The target is a bacterial integron gene cassette protein.

Target sequence: MRNLYTKSLEADIRQACNAAGASEPERNRDGILETTLADGETTVVIVPDEALRLVFKQDGKVTGTAALTGHMASPVMIALLLENANI

Starting nanobody, numbered sequentially along the chain: QVQLQESGGGLVQAGGSLRLSCAASGRIDSNFVMGWFRQAPGKEREFVAAVRLSSGKTYYADSVKGRFTISRDNAKNTVFLQMNSLKPEDTAVYYCAGIQRGPPGSGFPIIFYWGKGTQVTVSS

Here is the predicted structure of the unmutated complex.
């Protein structure tokens, strides 16, 4: 079975979402975690690609992306980015 | 644009202390986050500490909690990193960083600004 997230990465993502006031992340049909920011309008798709890629969406349209590589993909950095995008 | 200027690096013996400063100039928004990353030879740049200028909320990497303290002087758009109980593994180039929301509709939700770096060397 394909493992899209390590246990530690998934825990870090869930911790970051909680710290940022985003919804508890849920897996979509492709097994990729999605969360909704505190504004209730922005959905973030958290893709474990070559980097940890955050895809921001409003009304189903991509409004931006950000990528975290290496040690920048920590729970603190993820939370900080989610908070900074939450206007 | 935003420009960042670091100061305060140097050579210190293990167990010692240093204080880094970083001043921001240019147009910053109310949600600007200032902080520090570091890069040791042969390693990736890693997060150290940050503070959101509006709220004063601080963030620390686990490896520095209890030893490093970040603080701010909003009148001067300046942040400080007080580094205590320094270890040889803290040796790195320390980069001031600024994190700002990109313009709406730009496709860049986050913009990073980087200083030129200041060397911190901790001898055993």
């Amino acid at each position: 079975m394909r493992n899209l997230y390590t246990k530690s990465l998934e825990a870090d993502i869930r911790q970051a979402c909680n710290a940022a006031g985003a919804s508890e992340p849920e897996r979509n049909r492709d097994g990729i975690l999605e969360t909704t920011l505190a504004d209730g309008e922005t959905t973030v798709v958290i893709v474990p690609d070559e980097a940890l890629r955050l895809v921001f969406k409003q009304d189903g349209k991509v409004t931006g992306t950000a990528a975290l590589t290496g040690h920048m993909a920590s729970p603190v950095m993820i939370a900080l980015l989610l908070e900074n995008a939450n206007i | 644009q935003v420009q960042l200027q670091e100061s305060g690096g140097g050579l210190v013996q293990a167990g010692g202390s240093l204080r880094l400063s970083c001043a921001a100039s240019g147009r910053i928004d109310s949600n600007f986050v200032m902080g520090w990353f570091r890069q040791a030879p042969g390693k990736e740049r890693e997060f150290v500490a940050a503070v959101r200028l509006s709220s004063g909320k601080t963030y620390y990497a686990d490896s520095v909690k209890g030893r490093f303290t970040i603080s701010r002087d909003n009148a001067k758009n300046t942040v400080f990193l007080q580094m205590n109980s320094l270890k040889p593994e803290d040796t790195a180039v320390y980069y001031c960083a600024g994190i700002q929301r990109g313009p709406p509709g730009s496709g860049f939700p986050i913009i990073f600004y980087w200083g030129k770096g200041t060397q911190v060397t901790v001898s055993s």

Every structure and every verdict on binding here comes from computation, not from experiment.

## Mutant 1: N31G, A50W, G107S

Together these mutations give a predicted loss against the starting design, which remains the lead. The original residues only graze the target: N31 (CDR1) near N84 and I87, A50 (CDR2) near L80, and G107 (CDR3) along the T63–T65 strand. The mutant has no reliable pose, so the cause is unresolved.

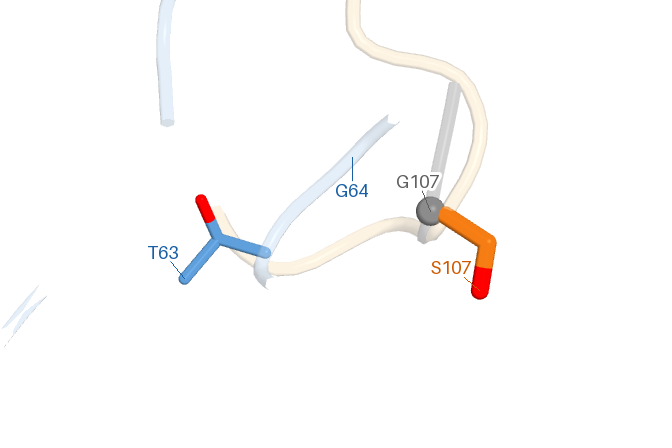
G107S beside target T63 and G64, with the old side chain gray, the new one orange and target residues blue. Throughout, dashed lines are the polar contacts of just the one model drawn; the discussion ignores those that don't recur across predictions.

## Mutant 2: R52N, I110F

The pair brings a predicted gain and becomes the current lead. In CDR2, N52 gives up arginine's salt bridge to target E83 but still hydrogen-bonds to target N84. In CDR3, F110 keeps isoleucine's contacts with target L81 and N84 and also reaches F56 and A85. The ring may better fill the space between helix and strand, though neither mutation is tested alone.

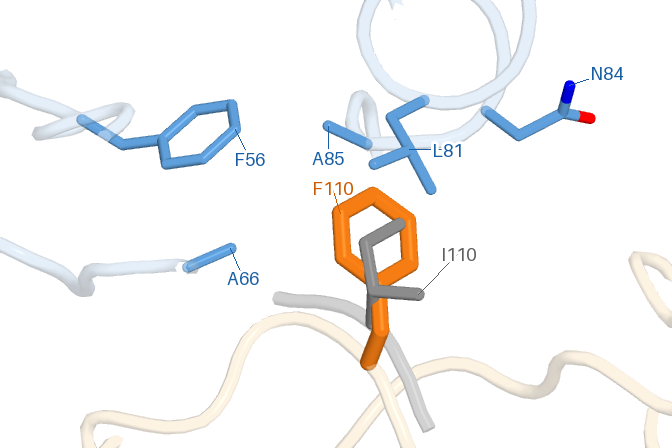
I110F with target F56, A66, L81, N84 and A85.

## Mutant 3: F108W

Predicted binding is essentially unchanged, and the lead stands. At this CDR3 position, phenylalanine has no stable target contact and tryptophan only brushes target T65, so the larger ring seems to have little to engage in this pose.

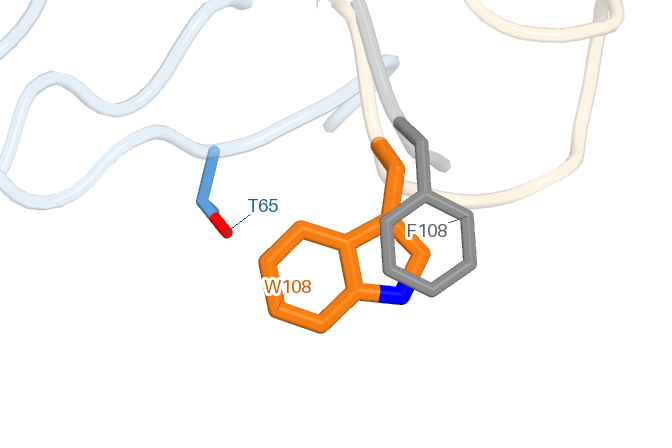
F108W near target T65.

## Mutant 4: P109E

This CDR3 mutation yields a predicted gain and is carried forward. Proline rests against target F56, G64 and T65, whereas glutamate merely skims T65. The benefit therefore looks indirect: removing proline may let the loop settle differently. Binder R101 now engages target A85, framework E44 gains a hydrogen bond to target H71, and binder F108 lies against the target strand.

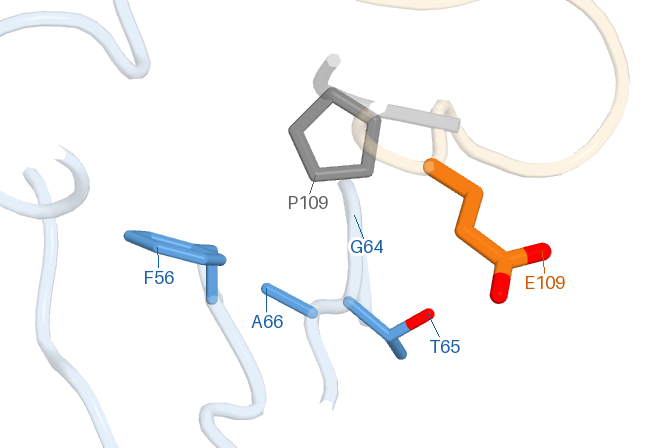
P109E with target F56, G64, T65 and A66.

## Mutant 5: Y59K

A predicted loss follows, and tyrosine stays. In CDR2, Y59 lies across V76, L80 and E83 of the target helix and hydrogen-bonds to E83 and N84. Lysine keeps only E83, through a salt bridge, while binder K57 loses its own bridge to that residue. Charge pairing apparently cannot replace the ring's coverage.

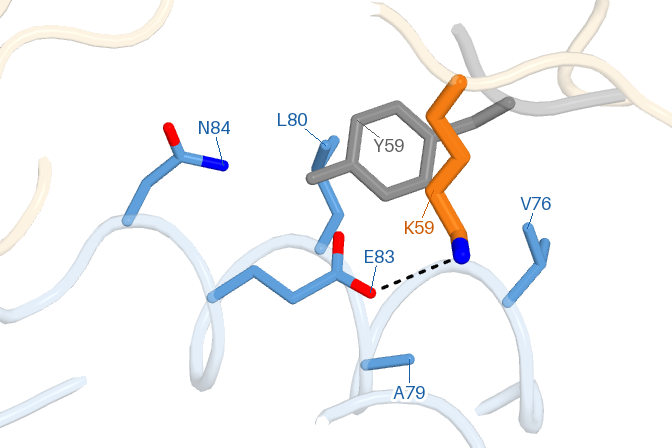
Y59K with target V76, A79, L80, E83 and N84.

## Mutant 6: Y59L

Leucine causes a large predicted loss and is dropped. No dependable pose emerges. It is hydrophobic but cannot make tyrosine's hydrogen bonds to target E83 and N84, which suggests that this site needs a polar tip as well.

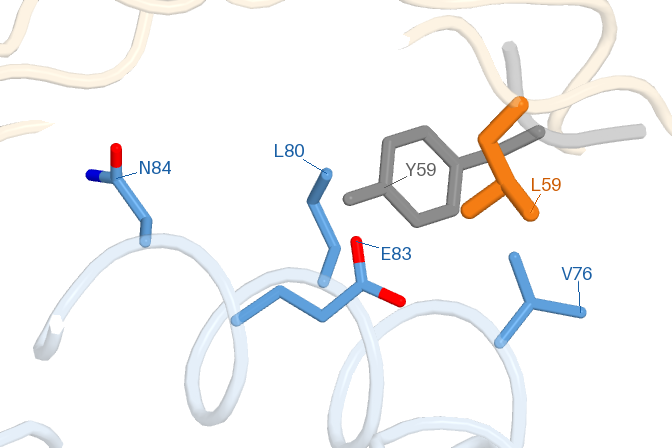
Y59L with target V76, L80, E83 and N84.

## Mutant 7: N31M, V33K, F108Q

The predicted loss is large, and the lead is unchanged. In CDR1, M31 loses asparagine's hydrogen bond to the target N84 backbone, while K33 keeps valine's contact with target L80 and adds backbone bonds. Q108 abandons phenylalanine's contacts with target F56, T63, G64 and A85. The pose also shifts, so blame is hard to assign.

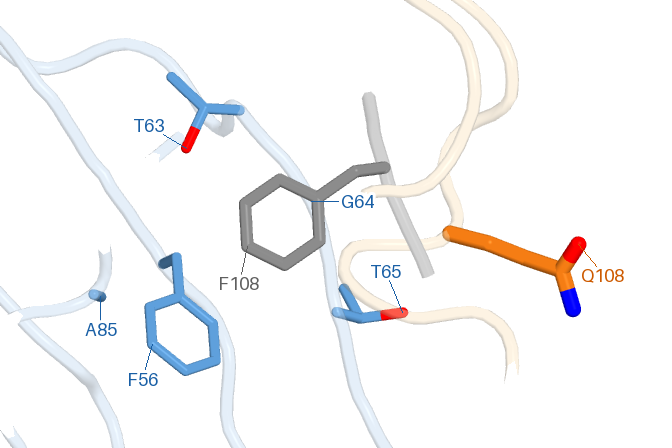
F108Q with target F56, T63, G64, T65 and A85.

## Mutant 8: F108L

With a predicted gain, this mutant takes the lead. Leucine leaves target F56 and A85 and sits along V62, T63 and G64, keeping the backbone pairing with T65. Binder F47 regains target L80, and binder R101 moves from target A85 to the T63 backbone. A nonpolar side chain seems to suit the strand, but these exchanges do not clearly explain leucine's advantage.

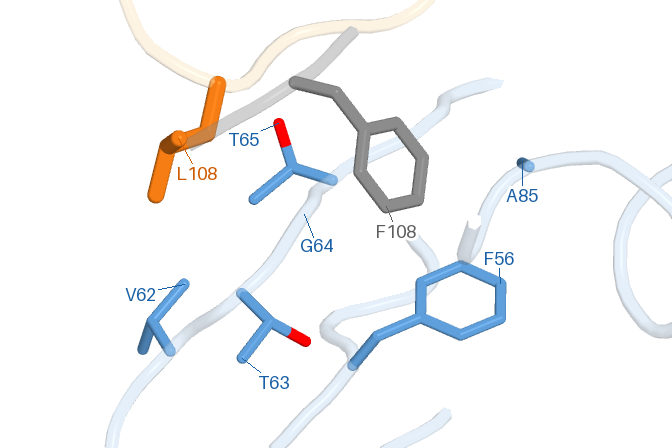
F108L with target F56, V62, T63, G64, T65 and A85.

## Mutant 9: V33A, A50E, I99L

This combination is set aside after a large predicted loss. In the lead, V33 contacts target L80 and N84, while A50 and CDR3's I99 sit at the fringe of L80. Shrinking valine or placing a charge beside that leucine could be costly, but there is no trustworthy pose to check.

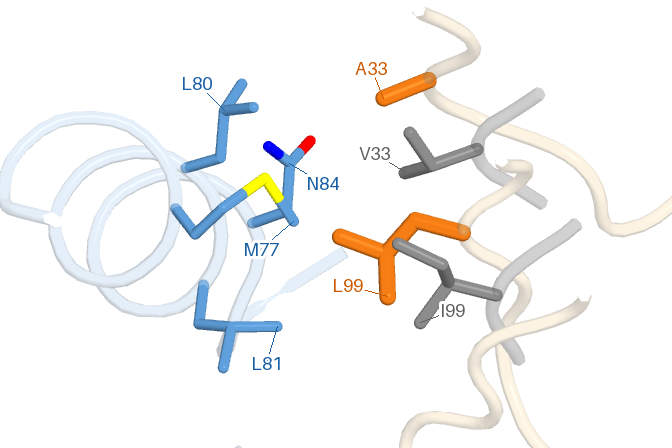
V33A and I99L with target M77, L80, L81 and N84.

## Mutant 10: G102T, S106G, L108W

These CDR3 mutations produce a predicted gain, and all are kept. Position 102 still has no stable contact, and G106 only grazes target T63. Compared with leucine, W108 trades target V62 for F56 and A85 and adds hydrogen bonds to the T63 backbone. Tryptophan, neutral in mutant 3, may benefit from the altered loop, although its contribution is not isolated.

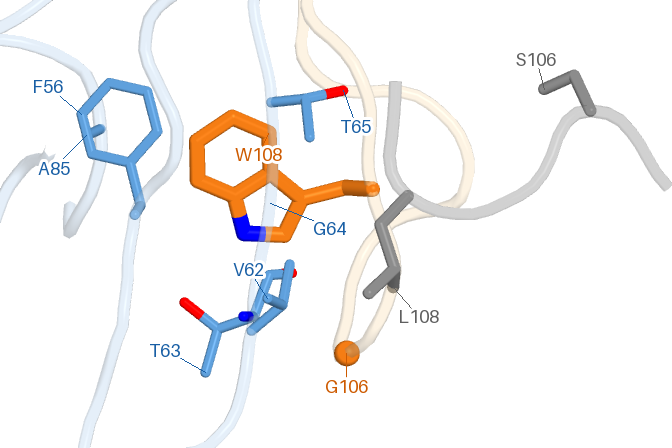
L108W and S106G with target F56, V62, T63, G64, T65 and A85.

## Mutant 11: Y59R

The result is a predicted loss, so the lead holds. Arginine keeps target V76, forms a salt bridge with E83 and reaches the A19 backbone, but lacks tyrosine's contacts with L80 and N84. As with lysine, a flexible cation appears to fit this helix less well than the ring.

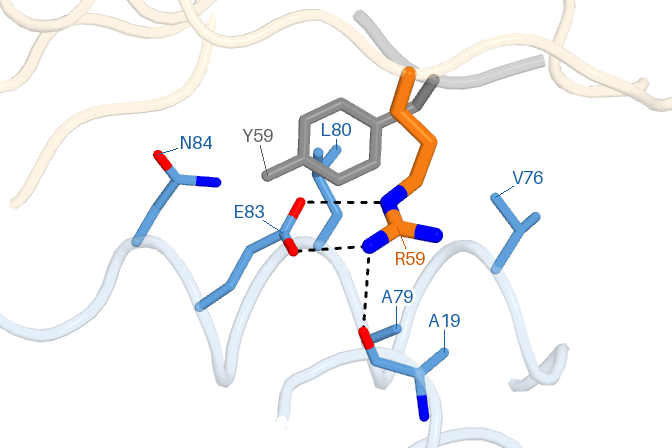
Y59R with target A19, V76, A79, L80, E83 and N84.

## Mutant 12: W108T

Threonine brings a large predicted loss and is not kept. Backbone pairing with target T65 survives, but tryptophan's contacts with F56, T63, G64 and A85 disappear. Binder G107 also loses its bond to target T63, suggesting that the side chain at 108 helps seat the surrounding loop.

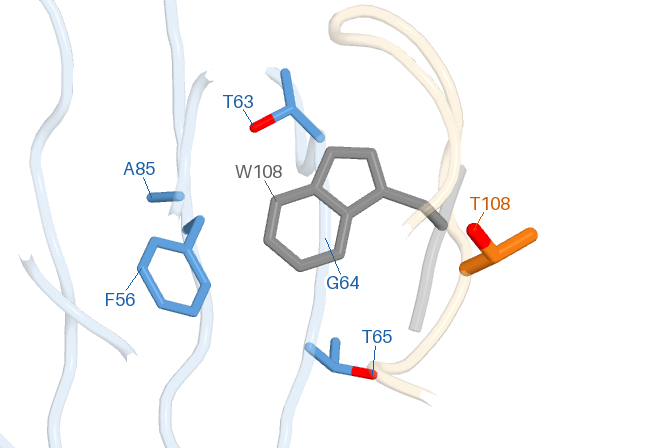
W108T with target F56, T63, G64, T65 and A85.

## Mutant 13: W108S

This too is a large predicted loss, leaving W108 in place. Serine likewise retains only the backbone pairing with target T65. Both small polar residues probably leave uncovered the surface that leucine, phenylalanine and tryptophan can occupy.

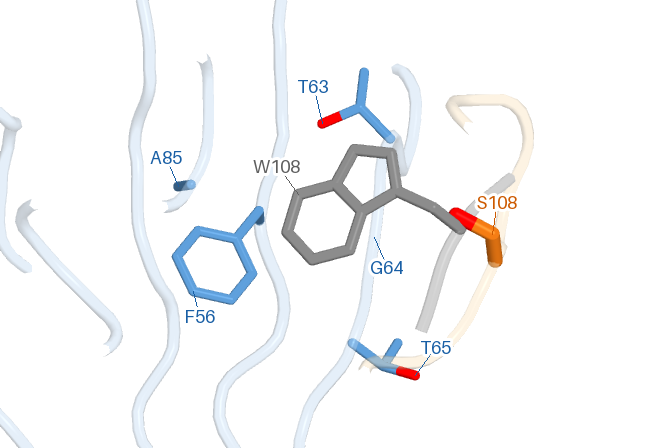
W108S with target F56, T63, G64, T65 and A85.

## Mutant 14: I99L, R101K, P104I

A predicted gain makes this CDR3 mutant the current lead. L99 settles against target L81, which isoleucine only brushes. K101 reproduces arginine's hydrogen bonds to the target A85 and I87 backbone, and position 104 has no lasting contact either way. Closer packing at 99 is a plausible but unproven cause, and binder N31 and V33 lose contacts with target N84.

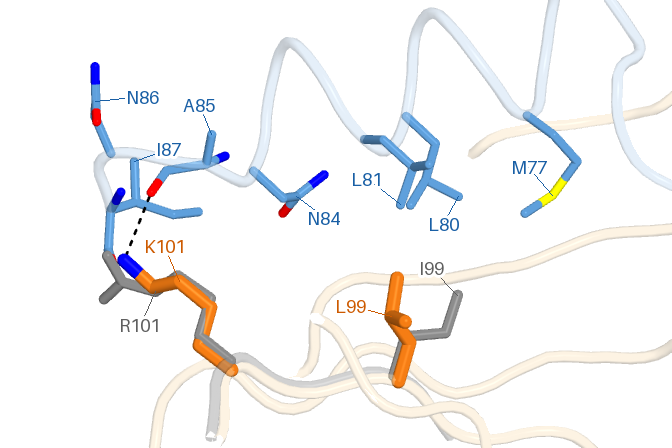
R101K and I99L with target M77, L80, L81, N84, A85, N86 and I87.

## Mutant 15: N52D, Y59L, E109D

The mutant shows a large predicted loss and is discarded. D52 loses the hydrogen bond to target N84 and brings negative charge toward the E83 region. L59 keeps only target V76, while D109 gains a hydrogen bond to target T65. Y59L is the likeliest cause, given its effect alone.

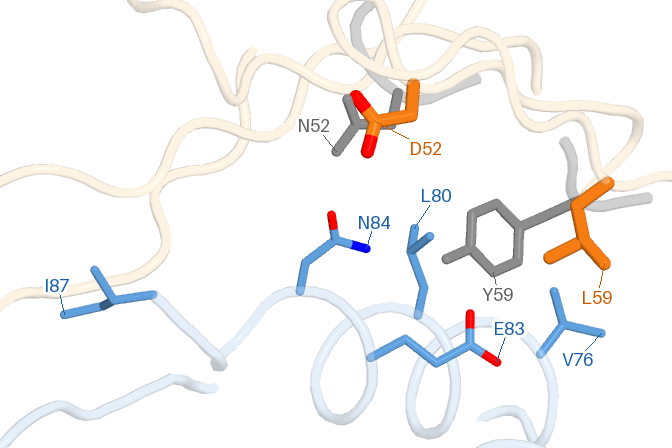
Y59L and N52D with target V76, L80, E83, N84 and I87.

## Mutant 16: Y59Q

Glutamine gives a predicted loss, and the lead keeps Y59. It touches target L80 and hydrogen-bonds to E83, but misses V76 and N84. Like lysine and arginine, it costs less than leucine, consistent with a polar link to E83 doing part of tyrosine's job.

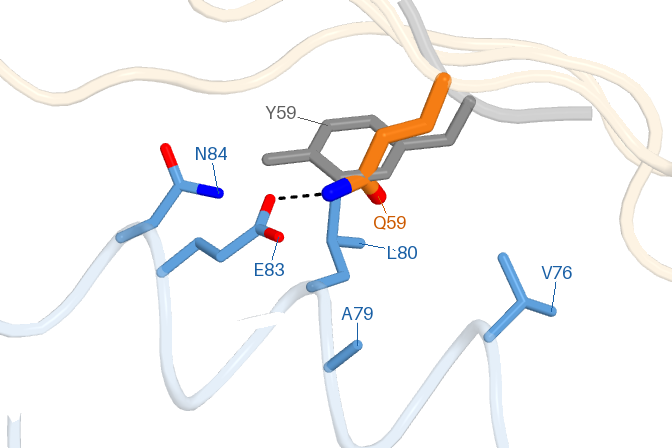
Y59Q with target V76, A79, L80, E83 and N84.

## Mutant 17: N31K, L99I, W108P

A large predicted loss rules out this set. K31 keeps the contact with target I87 and adds a bond to the N86 backbone, but I99 withdraws from target L81. P108 still touches target T63 and pairs with T65, yet loses F56, G64 and A85. Removing tryptophan probably matters, as in mutants 12 and 13.

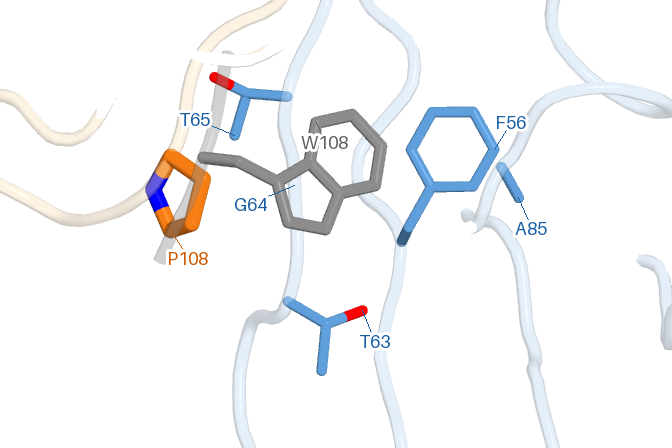
W108P with target F56, T63, G64, T65 and A85.

## Mutant 18: V33L, Y59R, F110L

The lead again stands, as the predicted loss is large. L33 adds target N84 to its L80 contact, and R59 forms a salt bridge with target E83 but loses V76 and N84. L110 keeps most of phenylalanine's contacts, except target N84. Y59R alone cost less in an earlier lead, so the other mutations may contribute.

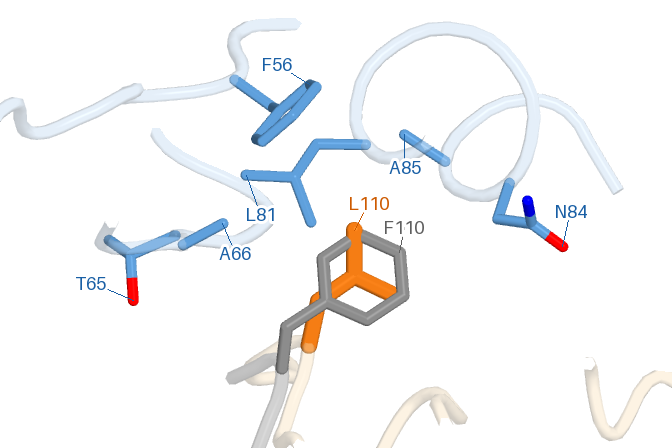
F110L with target F56, T65, A66, L81, N84 and A85.

## Mutant 19: L99V, K101Y

This pair leads to a large predicted loss and is not adopted. The shorter V99 hardly reaches target L81. Y101 contacts target A85 and N86 and bonds to the N84–N86 backbone, but gives up I87 and lysine's positive charge. Weaker packing or the lost charge near the end of the target chain could be responsible.

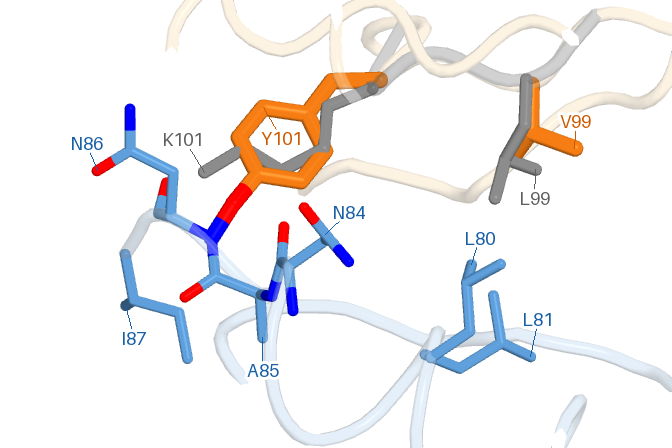
K101Y and L99V with target L80, L81, N84, A85, N86 and I87.

## Overall lead

Mutant 14 is the best design, with a confidently modelled interface and a large predicted gain over the start. It carries R52N, I99L, R101K, G102T, P104I, S106G, F108W, P109E and I110F.

Final sequence: QVQLQESGGGLVQAGGSLRLSCAASGRIDSNFVMGWFRQAPGKEREFVAAVNLSSGKTYYADSVKGRFTISRDNAKNTVFLQMNSLKPEDTAVYYCAGLQKTPIGGGWEFIFYWGKGTQVTVSS

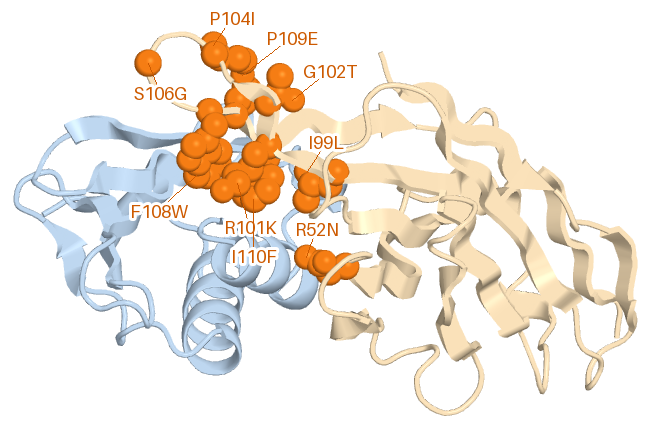
The final complex, with the target pale blue, the binder pale orange and side chains that differ from the start as orange spheres.

## What the target favors

The predictions favor a binder that covers the target's V76–A85 helical face and pairs with the neighboring T63–T65 strand. On the helix, binder Y59 combines a broad ring with a hydrogen-bonding tip, and every replacement tried fares worse. Binder K57 pairs with target E83, and N52 bonds to target N84.

On the strand, binder position 108 favors a sizeable hydrophobic residue, tryptophan in the final loop, and glutamate outperforms proline at 109. Binder F110 spans target A66, L81 and A85, L99 meets L81, and K101 bonds to the target's terminal backbone, though these choices are supported only in combination. Binder F37, F47, F112 and W114 cover the hydrophobic patch around target M72 and M77 and remain untested.

The clearest things to avoid are replacing Y59, especially with leucine, and putting a small polar residue at 108. Extra salt bridges or hydrogen bonds do not make up for lost hydrophobic coverage in these predictions.